Design review of a minibinder against a bacterial cyclophilin-like protein

The starting design is a 92-residue helical minibinder that sits against a bacterial cyclophilin-like domain-containing protein, mainly through its fourth and fifth helices. All structures and binding effects described here are computed, and none has been measured.

Target sequence: MKIRLTMGEKVLTATLRDNETARDFVSLLPLTLTLEDYAATEKISDLPRRLSTKGAPAGTAAAAGDITYYAPWGNLALFHRDFRHSTGLVTLGKLDGGVEALREPGPLKVRIELAE

Starting binder sequence: GGEGEEPGEITPEELEEARKIAKKVEEYLKAGDAEAFEKLFDKRAFRDVLEDRGIDADFLQEDFFEAVQEAESEEKREELAEEFRFAVSKIQ

In silico complex, binder last:
């Protein structure tokens, strides 16, 4: 399952995993979010509601390009650098490319929609 | 009123107590004491403050309880405590 992320003139795609949390995320689409910098590793935004984490591992490490959900706060997190294991972090999928677009500092308005 | 108190809102005293509980939980995670961790999470006032701040208390309790039982080294327990401190940082 693919999604499209539109950030002004840039358009990225991502491939989602086949898990319940990712399917629940898709049920929220389309979304327009303002992603904010968090640490030097990720951009984050709250979601309109919490997602199901049924069947998810207790936690995971993150890699650059990962699209994730942080269950304790209920936010989407897009990583542009690797990050250590975090209890409560669920991988939803991965950018197909273009992760460098996330590394520019400052808020980033993004529209996320199901691609196909 | 102003930005003050309303019925059902977290008081400054409740918030401070929750902060103290969170520090104790961090110490129990460092010690690997899953039972003490659980007992502190059973405190209603702590859970209410977490939920008020947008933190999923049930998720934290369940996942961190499981994680502390599986942490087999001091290094892993320290990492877990850091993860917990991050997870509850919104109550500061």

On binder helix 4, Phe59 and Leu60 lie against target Pro72, while Asp63 and Phe64 touch target Thr87. On helix 5, Glu83 hydrogen-bonds to the target loop carrying His85 and Thr87, and Phe86, Ala87 and Lys90 gather around target Trp73. The binder loop before helix 4 adds backbone hydrogen bonds from Gly54 to target Arg50 and from Asp56 to target Pro72.

Each variant is compared with the parent sequence, meaning the best design so far, and its substitutions carry forward only if it improves on that parent. Substituted positions always belong to the binder.

Variant 1. With Leu60 to Ile and Phe86 to Met, predicted affinity drops sharply. In the parent, Leu60 rests on target Pro72 and Phe86 on target Tyr38, Tyr70 and Trp73. Both replacements are hydrophobic but differently shaped, and the variant finds no reliable pose. Either could be responsible.

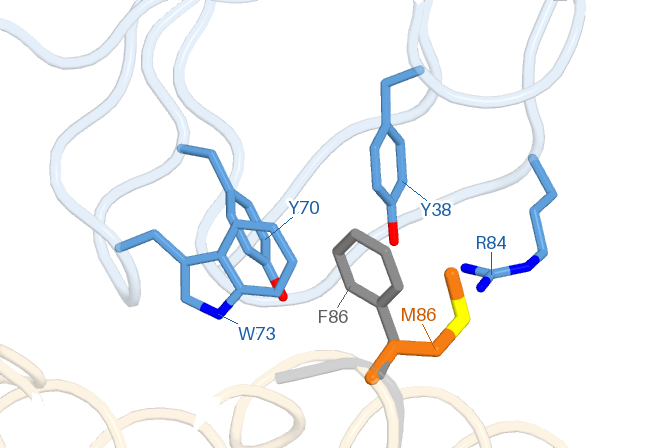
Phe86 to Met, overlaid on the parent pose near target Tyr38, Tyr70 and Trp73, with the old side chain gray, the new one orange and target residues blue. Here and below, any dashes link polar atoms that lie close in one sampled model; the text counts only contacts that most of the models share.

Variant 2. With Ile55 to Asn and Ala87 to Asn installed, the binder is expected to prove far inferior. Ile55 only grazes the target, while the backbone of Ala87 hydrogen-bonds to target Trp73. No convincing complex emerges. A larger residue at 87 may crowd that close approach, though its effect is not isolated.

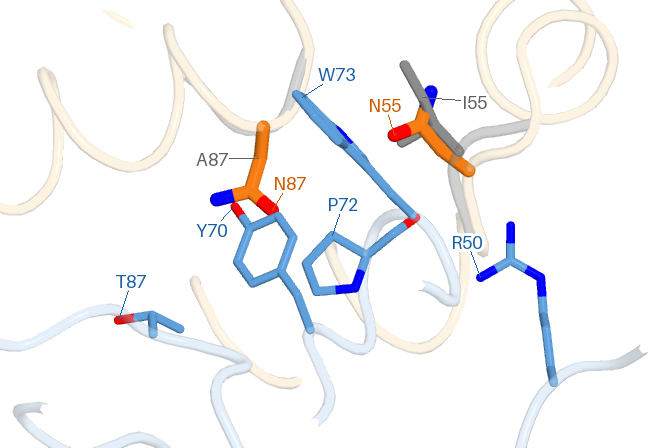
Ala87 to Asn and Ile55 to Asn, overlaid on the parent pose near target Arg50, Pro72 and Trp73.

Variant 3. The short version for Glu83 to Ile: likely much worse binding. Glu83 hydrogen-bonds to target His85 and Thr87, including the Thr87 backbone, and leans on target Ser86. An isoleucine side chain cannot make such bonds, which may explain why the binder no longer docks convincingly.

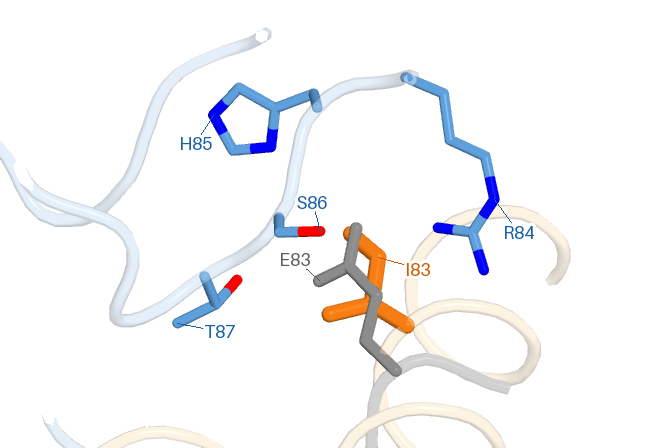
Glu83 to Ile beside target Arg84, His85, Ser86 and Thr87.

Variant 4. On this prediction, Phe59 to Trp together with Phe86 to Ala would make binding much weaker. Phe59 fits among target Thr53, Ala71, Pro72 and Gly88, where tryptophan may be too large. Alanine, meanwhile, can cover little of the aromatic patch under Phe86. The resulting pose is too uncertain to distinguish these explanations.

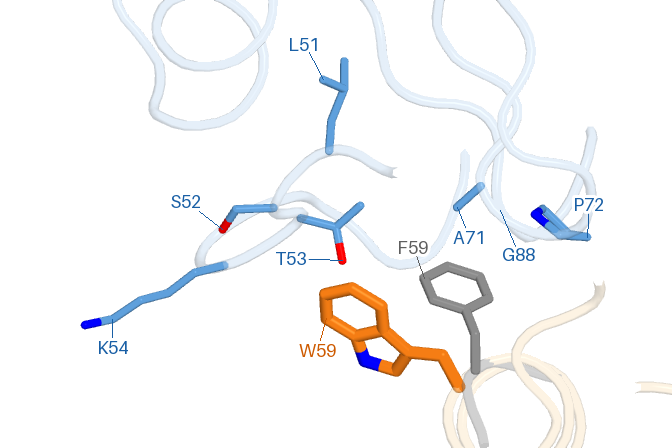
Phe59 to Trp, overlaid on the parent pose near target Thr53, Ala71, Pro72 and Gly88.

Variant 5. According to the structural model, Glu83 to Lys greatly decreases binding. A hydrogen-bond acceptor at target His85 and Thr87 becomes a donor, with a positive charge close to target Arg84. That reversal plausibly accounts for the lack of a dependable pose.

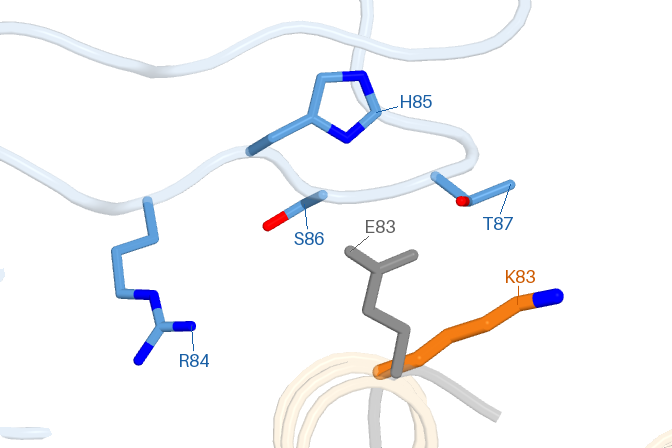
Glu83 to Lys beside the target loop from Arg84 to Thr87.

Variant 6. For Glu83 to Thr, predicted affinity goes down steeply, and the binder's placement becomes uncertain. Threonine can hydrogen-bond, but one neutral hydroxyl is apparently a poor substitute for the carboxylate that engages target His85 and Thr87.

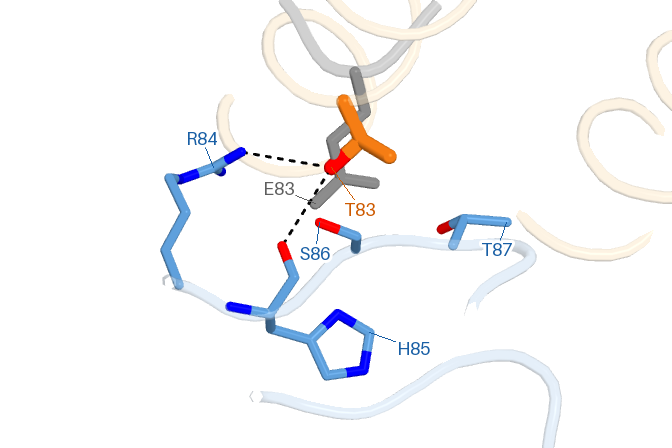
Glu83 to Thr with target Arg84, His85, Ser86 and Thr87.

Variant 7. With Ile55 to Met and Leu80 to Asn in place, the model expects a far poorer binder and settles on no clear pose. Ile55 just brushes target Arg50, Pro72 and Trp73, and Leu80 hardly reaches target Thr87. Such marginal contacts do not explain a loss this large.

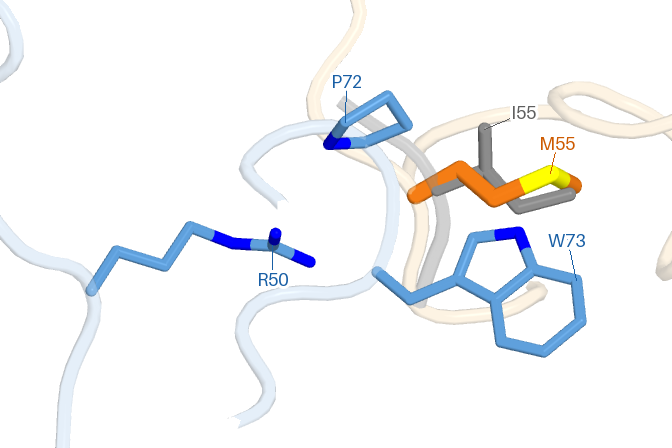
Ile55 to Met near target Arg50, Pro72 and Trp73.

Variant 8. For Glu83 to Ser with Lys90 to Tyr, the likely result is much worse binding. Serine removes the carboxylate from the target's Thr87 loop, and tyrosine puts a ring where Lys90 lies on target Trp73. The docking is unreliable. Earlier results at 83 make serine the suspect, without clearing tyrosine.

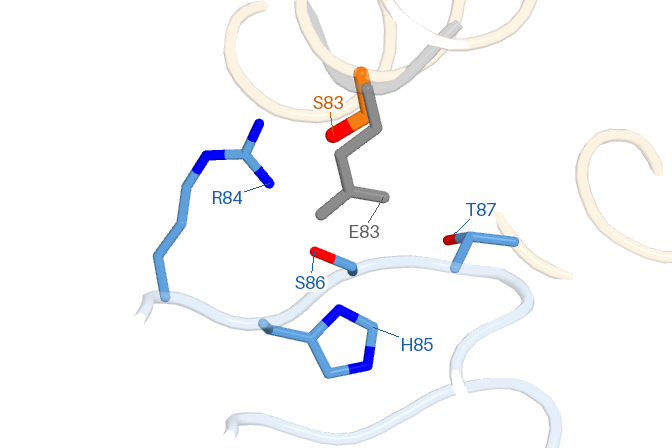
Glu83 to Ser, overlaid on the parent pose beside target Arg84 through Thr87.

Variant 9. Asp56 to Tyr would, on this prediction, weaken binding greatly, leaving no credible complex. Asp56 bonds to target Pro72 backbone to backbone, which tyrosine could do in principle. The cause may instead be a disturbed binder loop or the loss of a negative charge near target Arg50.

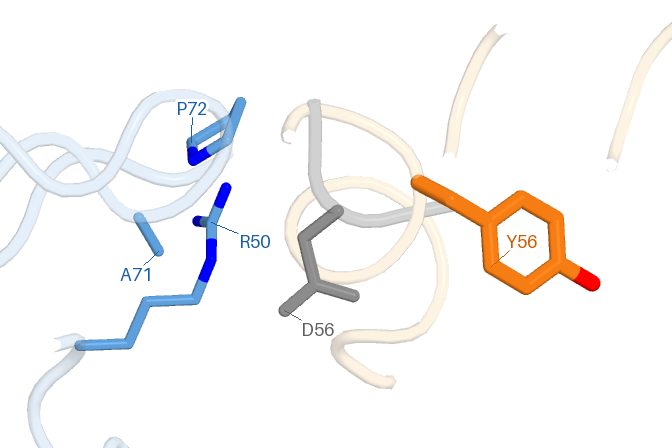
Asp56 to Tyr, overlaid on the parent pose near target Arg50, Ala71 and Pro72.

Variant 10. In the model, Phe59 to Val combined with Lys90 to Glu sharply decreases binding. Valine would fill less of the space between target Thr53 and Pro72, and glutamate reverses the charge beside target Trp73. With no trustworthy pose, neither substitution can be singled out.

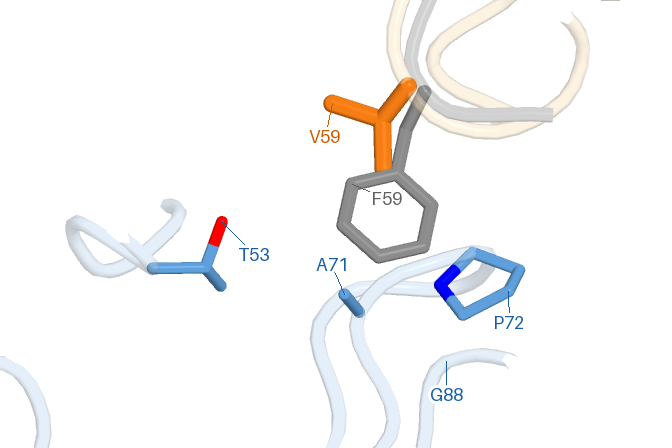
Phe59 to Val, overlaid on the parent pose near target Thr53, Ala71, Pro72 and Gly88.

Variant 11. For Glu83 to Asp, predicted affinity goes up substantially. The shorter side chain gives up the bond to target His85, keeps those to target Thr87 and forms a salt bridge with target Arg84. It seems to let the binder settle differently: Asp63 now touches target Ala58, Leu80 rests on Thr87, and Glu51 pairs with target Arg50 as Gly54 loses its bond there. This becomes the parent sequence.

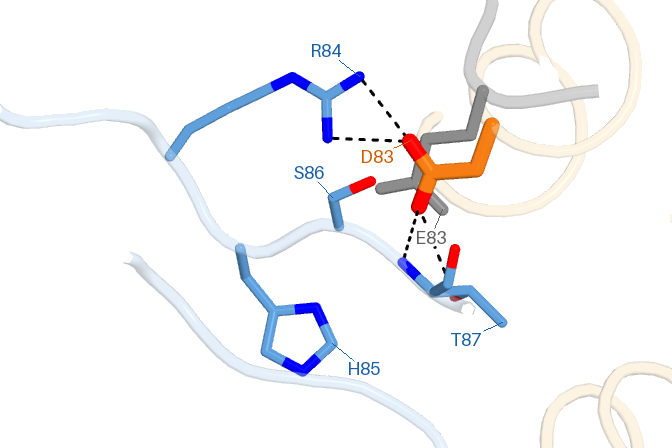
Glu83 to Asp beside target Arg84, His85, Ser86 and Thr87.

Variant 12. Carrying Glu51 to Asp and Ile55 to Met, the binder is predicted to be far inferior. Glu51, on helix 3, forms a salt bridge with target Arg50, whereas Asp51 holds no lasting contact, perhaps for lack of reach. Met55 grazes the target just as Ile55 does. The lost bridge is the visible difference, but methionine may also contribute.

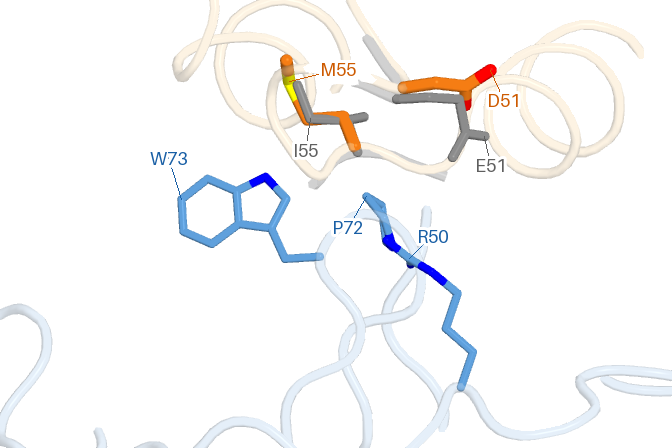
Ile55 to Met and Glu51 to Asp near target Arg50, Pro72 and Trp73.

Variant 13. The short version for Asp83 to Asn with Lys90 to Gln: likely much worse binding, with no well-defined pose. Asparagine keeps the size of aspartate but cannot form its salt bridge with target Arg84. This fits a need for negative charge at 83, although the simultaneous change against target Trp73 prevents a clean test.

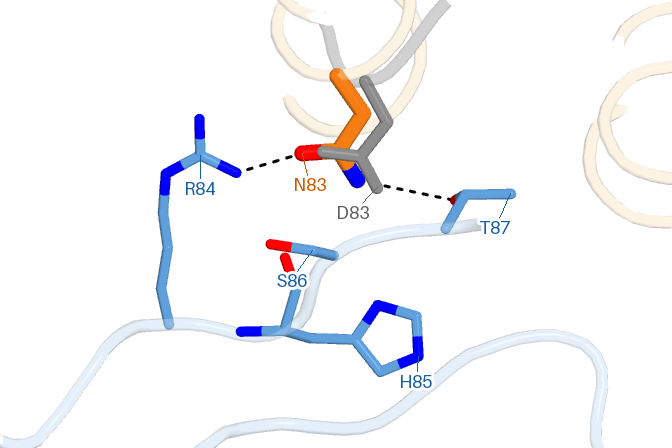
Asp83 to Asn beside the target loop from Arg84 to Thr87.

Variant 14. On this prediction, Leu60 to Gln and Ser89 to Asp would make binding far weaker. Glutamine brings a polar amide to the nonpolar ring of target Pro72, and aspartate adds charge where Ser89 skims target Trp73. The first seems the likelier problem, but the uncertain docking cannot confirm it.

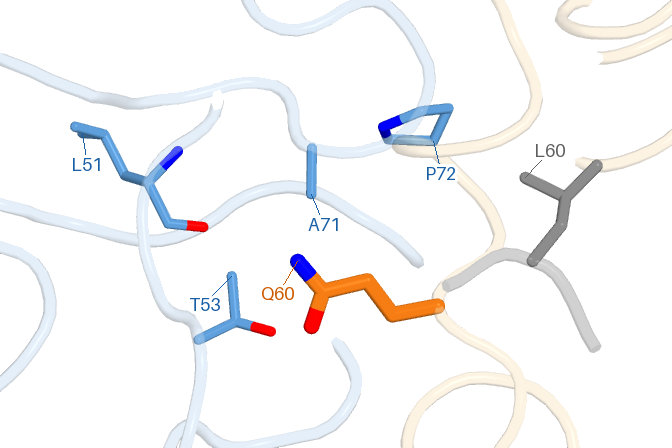
Leu60 to Gln, overlaid on the parent pose near target Thr53, Ala71 and Pro72.

Variant 15. According to the structural model, Phe86 to Tyr decreases binding. Tyrosine keeps the contacts with target Tyr38, Tyr70 and Trp73 and adds target Phe83, so the contacts alone do not explain the decline. Its hydroxyl may be partly buried without a good partner.

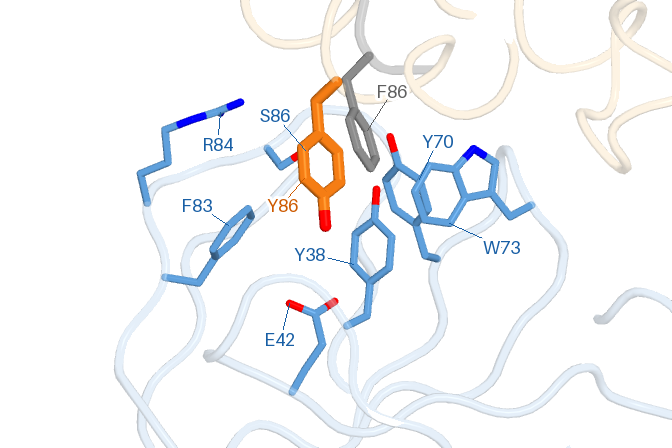
Phe86 to Tyr among target Tyr38, Glu42, Tyr70, Trp73 and Phe83.

Variant 16. With Asp63 to Leu and Phe86 to Lys, predicted affinity goes up. Leu63 trades a hydrogen bond to the backbone of target Gly88 for packing across target Ala58, Thr87 and Gly88. Lys86 still lies on the three target aromatics and adds a salt bridge to target Glu42, suggesting that a long chain with a charged tip suits this patch. Elsewhere, Glu51 and Asp56 lose salt bridges to target Arg50, Gly54 regains its bond there, and Glu79 meets target Arg84. The credit cannot be divided, and both substitutions enter the parent sequence.

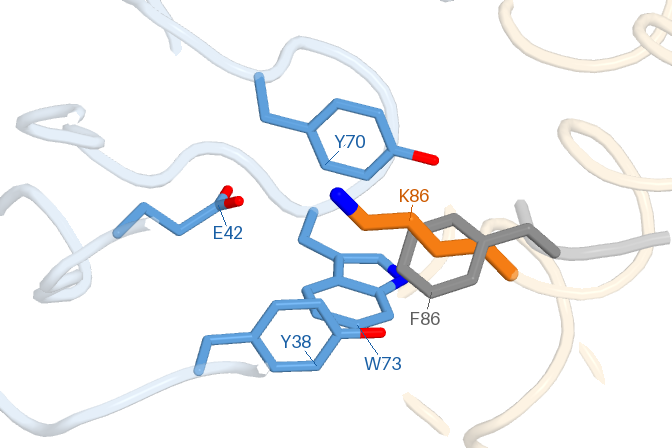
Phe86 to Lys among target Tyr38, Glu42, Tyr70 and Trp73.

Variant 17. With Glu79 to Leu and Lys90 to Val installed, the binder is expected to prove superior. Leu79 lies against target Arg84 as Glu79 does, and may better suit the hydrocarbon part of that side chain. Val90 lets go of target Trp73, so that contact appears dispensable here. The contacts do not reveal which substitution helps, and both carry forward.

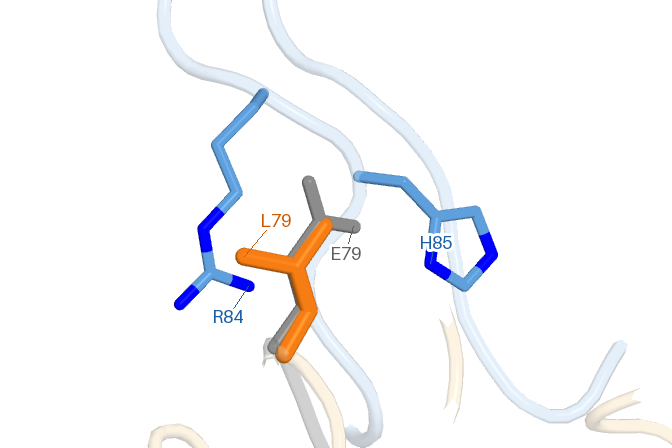
Glu79 to Leu near target Arg84 and His85.

Variant 18. For Phe64 to Asp, the likely outcome is much worse binding. Phe64 covers target Thr87, and the variant has no reliable pose. A small charged residue probably removes that nonpolar cover and may also disturb the binder's own packing.

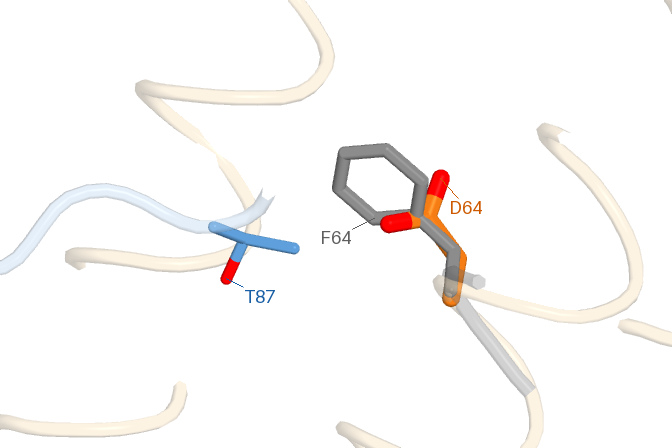
Phe64 to Asp, overlaid on the parent pose beside target Thr87.

Variant 19. On this prediction, Leu79 to Phe would make binding about the same. Both side chains rest on target Arg84, and a new contact between binder Ala67 and target Thr87 brings no clear gain. The position seems to accept either hydrophobic shape, and the parent keeps leucine.

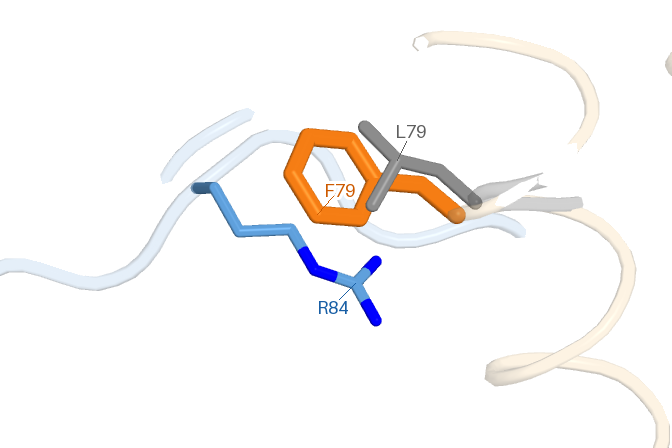
Leu79 to Phe beside target Arg84.

The best design overall is variant 17, which carries Leu63, Leu79, Asp83, Lys86 and Val90. It is predicted to bind far better than the starting design, and its interface is modelled with confidence.

Final binder sequence: GGEGEEPGEITPEELEEARKIAKKVEEYLKAGDAEAFEKLFDKRAFRDVLEDRGIDADFLQELFFEAVQEAESEEKRELLAEDFRKAVSVIQ

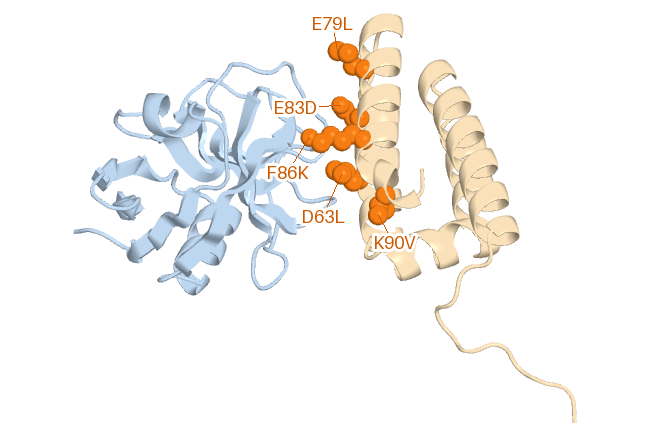
The final complex, with the target pale blue, the binder pale orange and side chains that differ from the start shown as orange spheres.

The predictions favor, above all, a short carboxylate at binder position 83, hydrogen-bonded to target Thr87 and paired with target Arg84. In the final model, binder Glu82 also pairs with that arginine. Hydrophobic side chains surround this polar anchor: binder Leu63, Phe64 and Leu80 on target Thr87, leucine or phenylalanine at 79 on Arg84, and binder Phe59 and Leu60 on target Ala71 and Pro72.

At the target's Tyr38, Tyr70 and Trp73, the predictions favor lysine at binder position 86, in company with Leu63. Its packing persists in the final model, although its salt bridge to target Glu42 does not appear there. Binder Ala87, which touches Pro72 and bonds to Trp73 through its backbone, is probably best left small.

The clearest things to avoid are neutral or positive residues at binder position 83, aspartate at 64, and tyrosine at 56 or 86. Changes at 51, 55, 59, 60 and 87 also warrant caution, though they fared badly only in pairs and their separate effects remain unknown.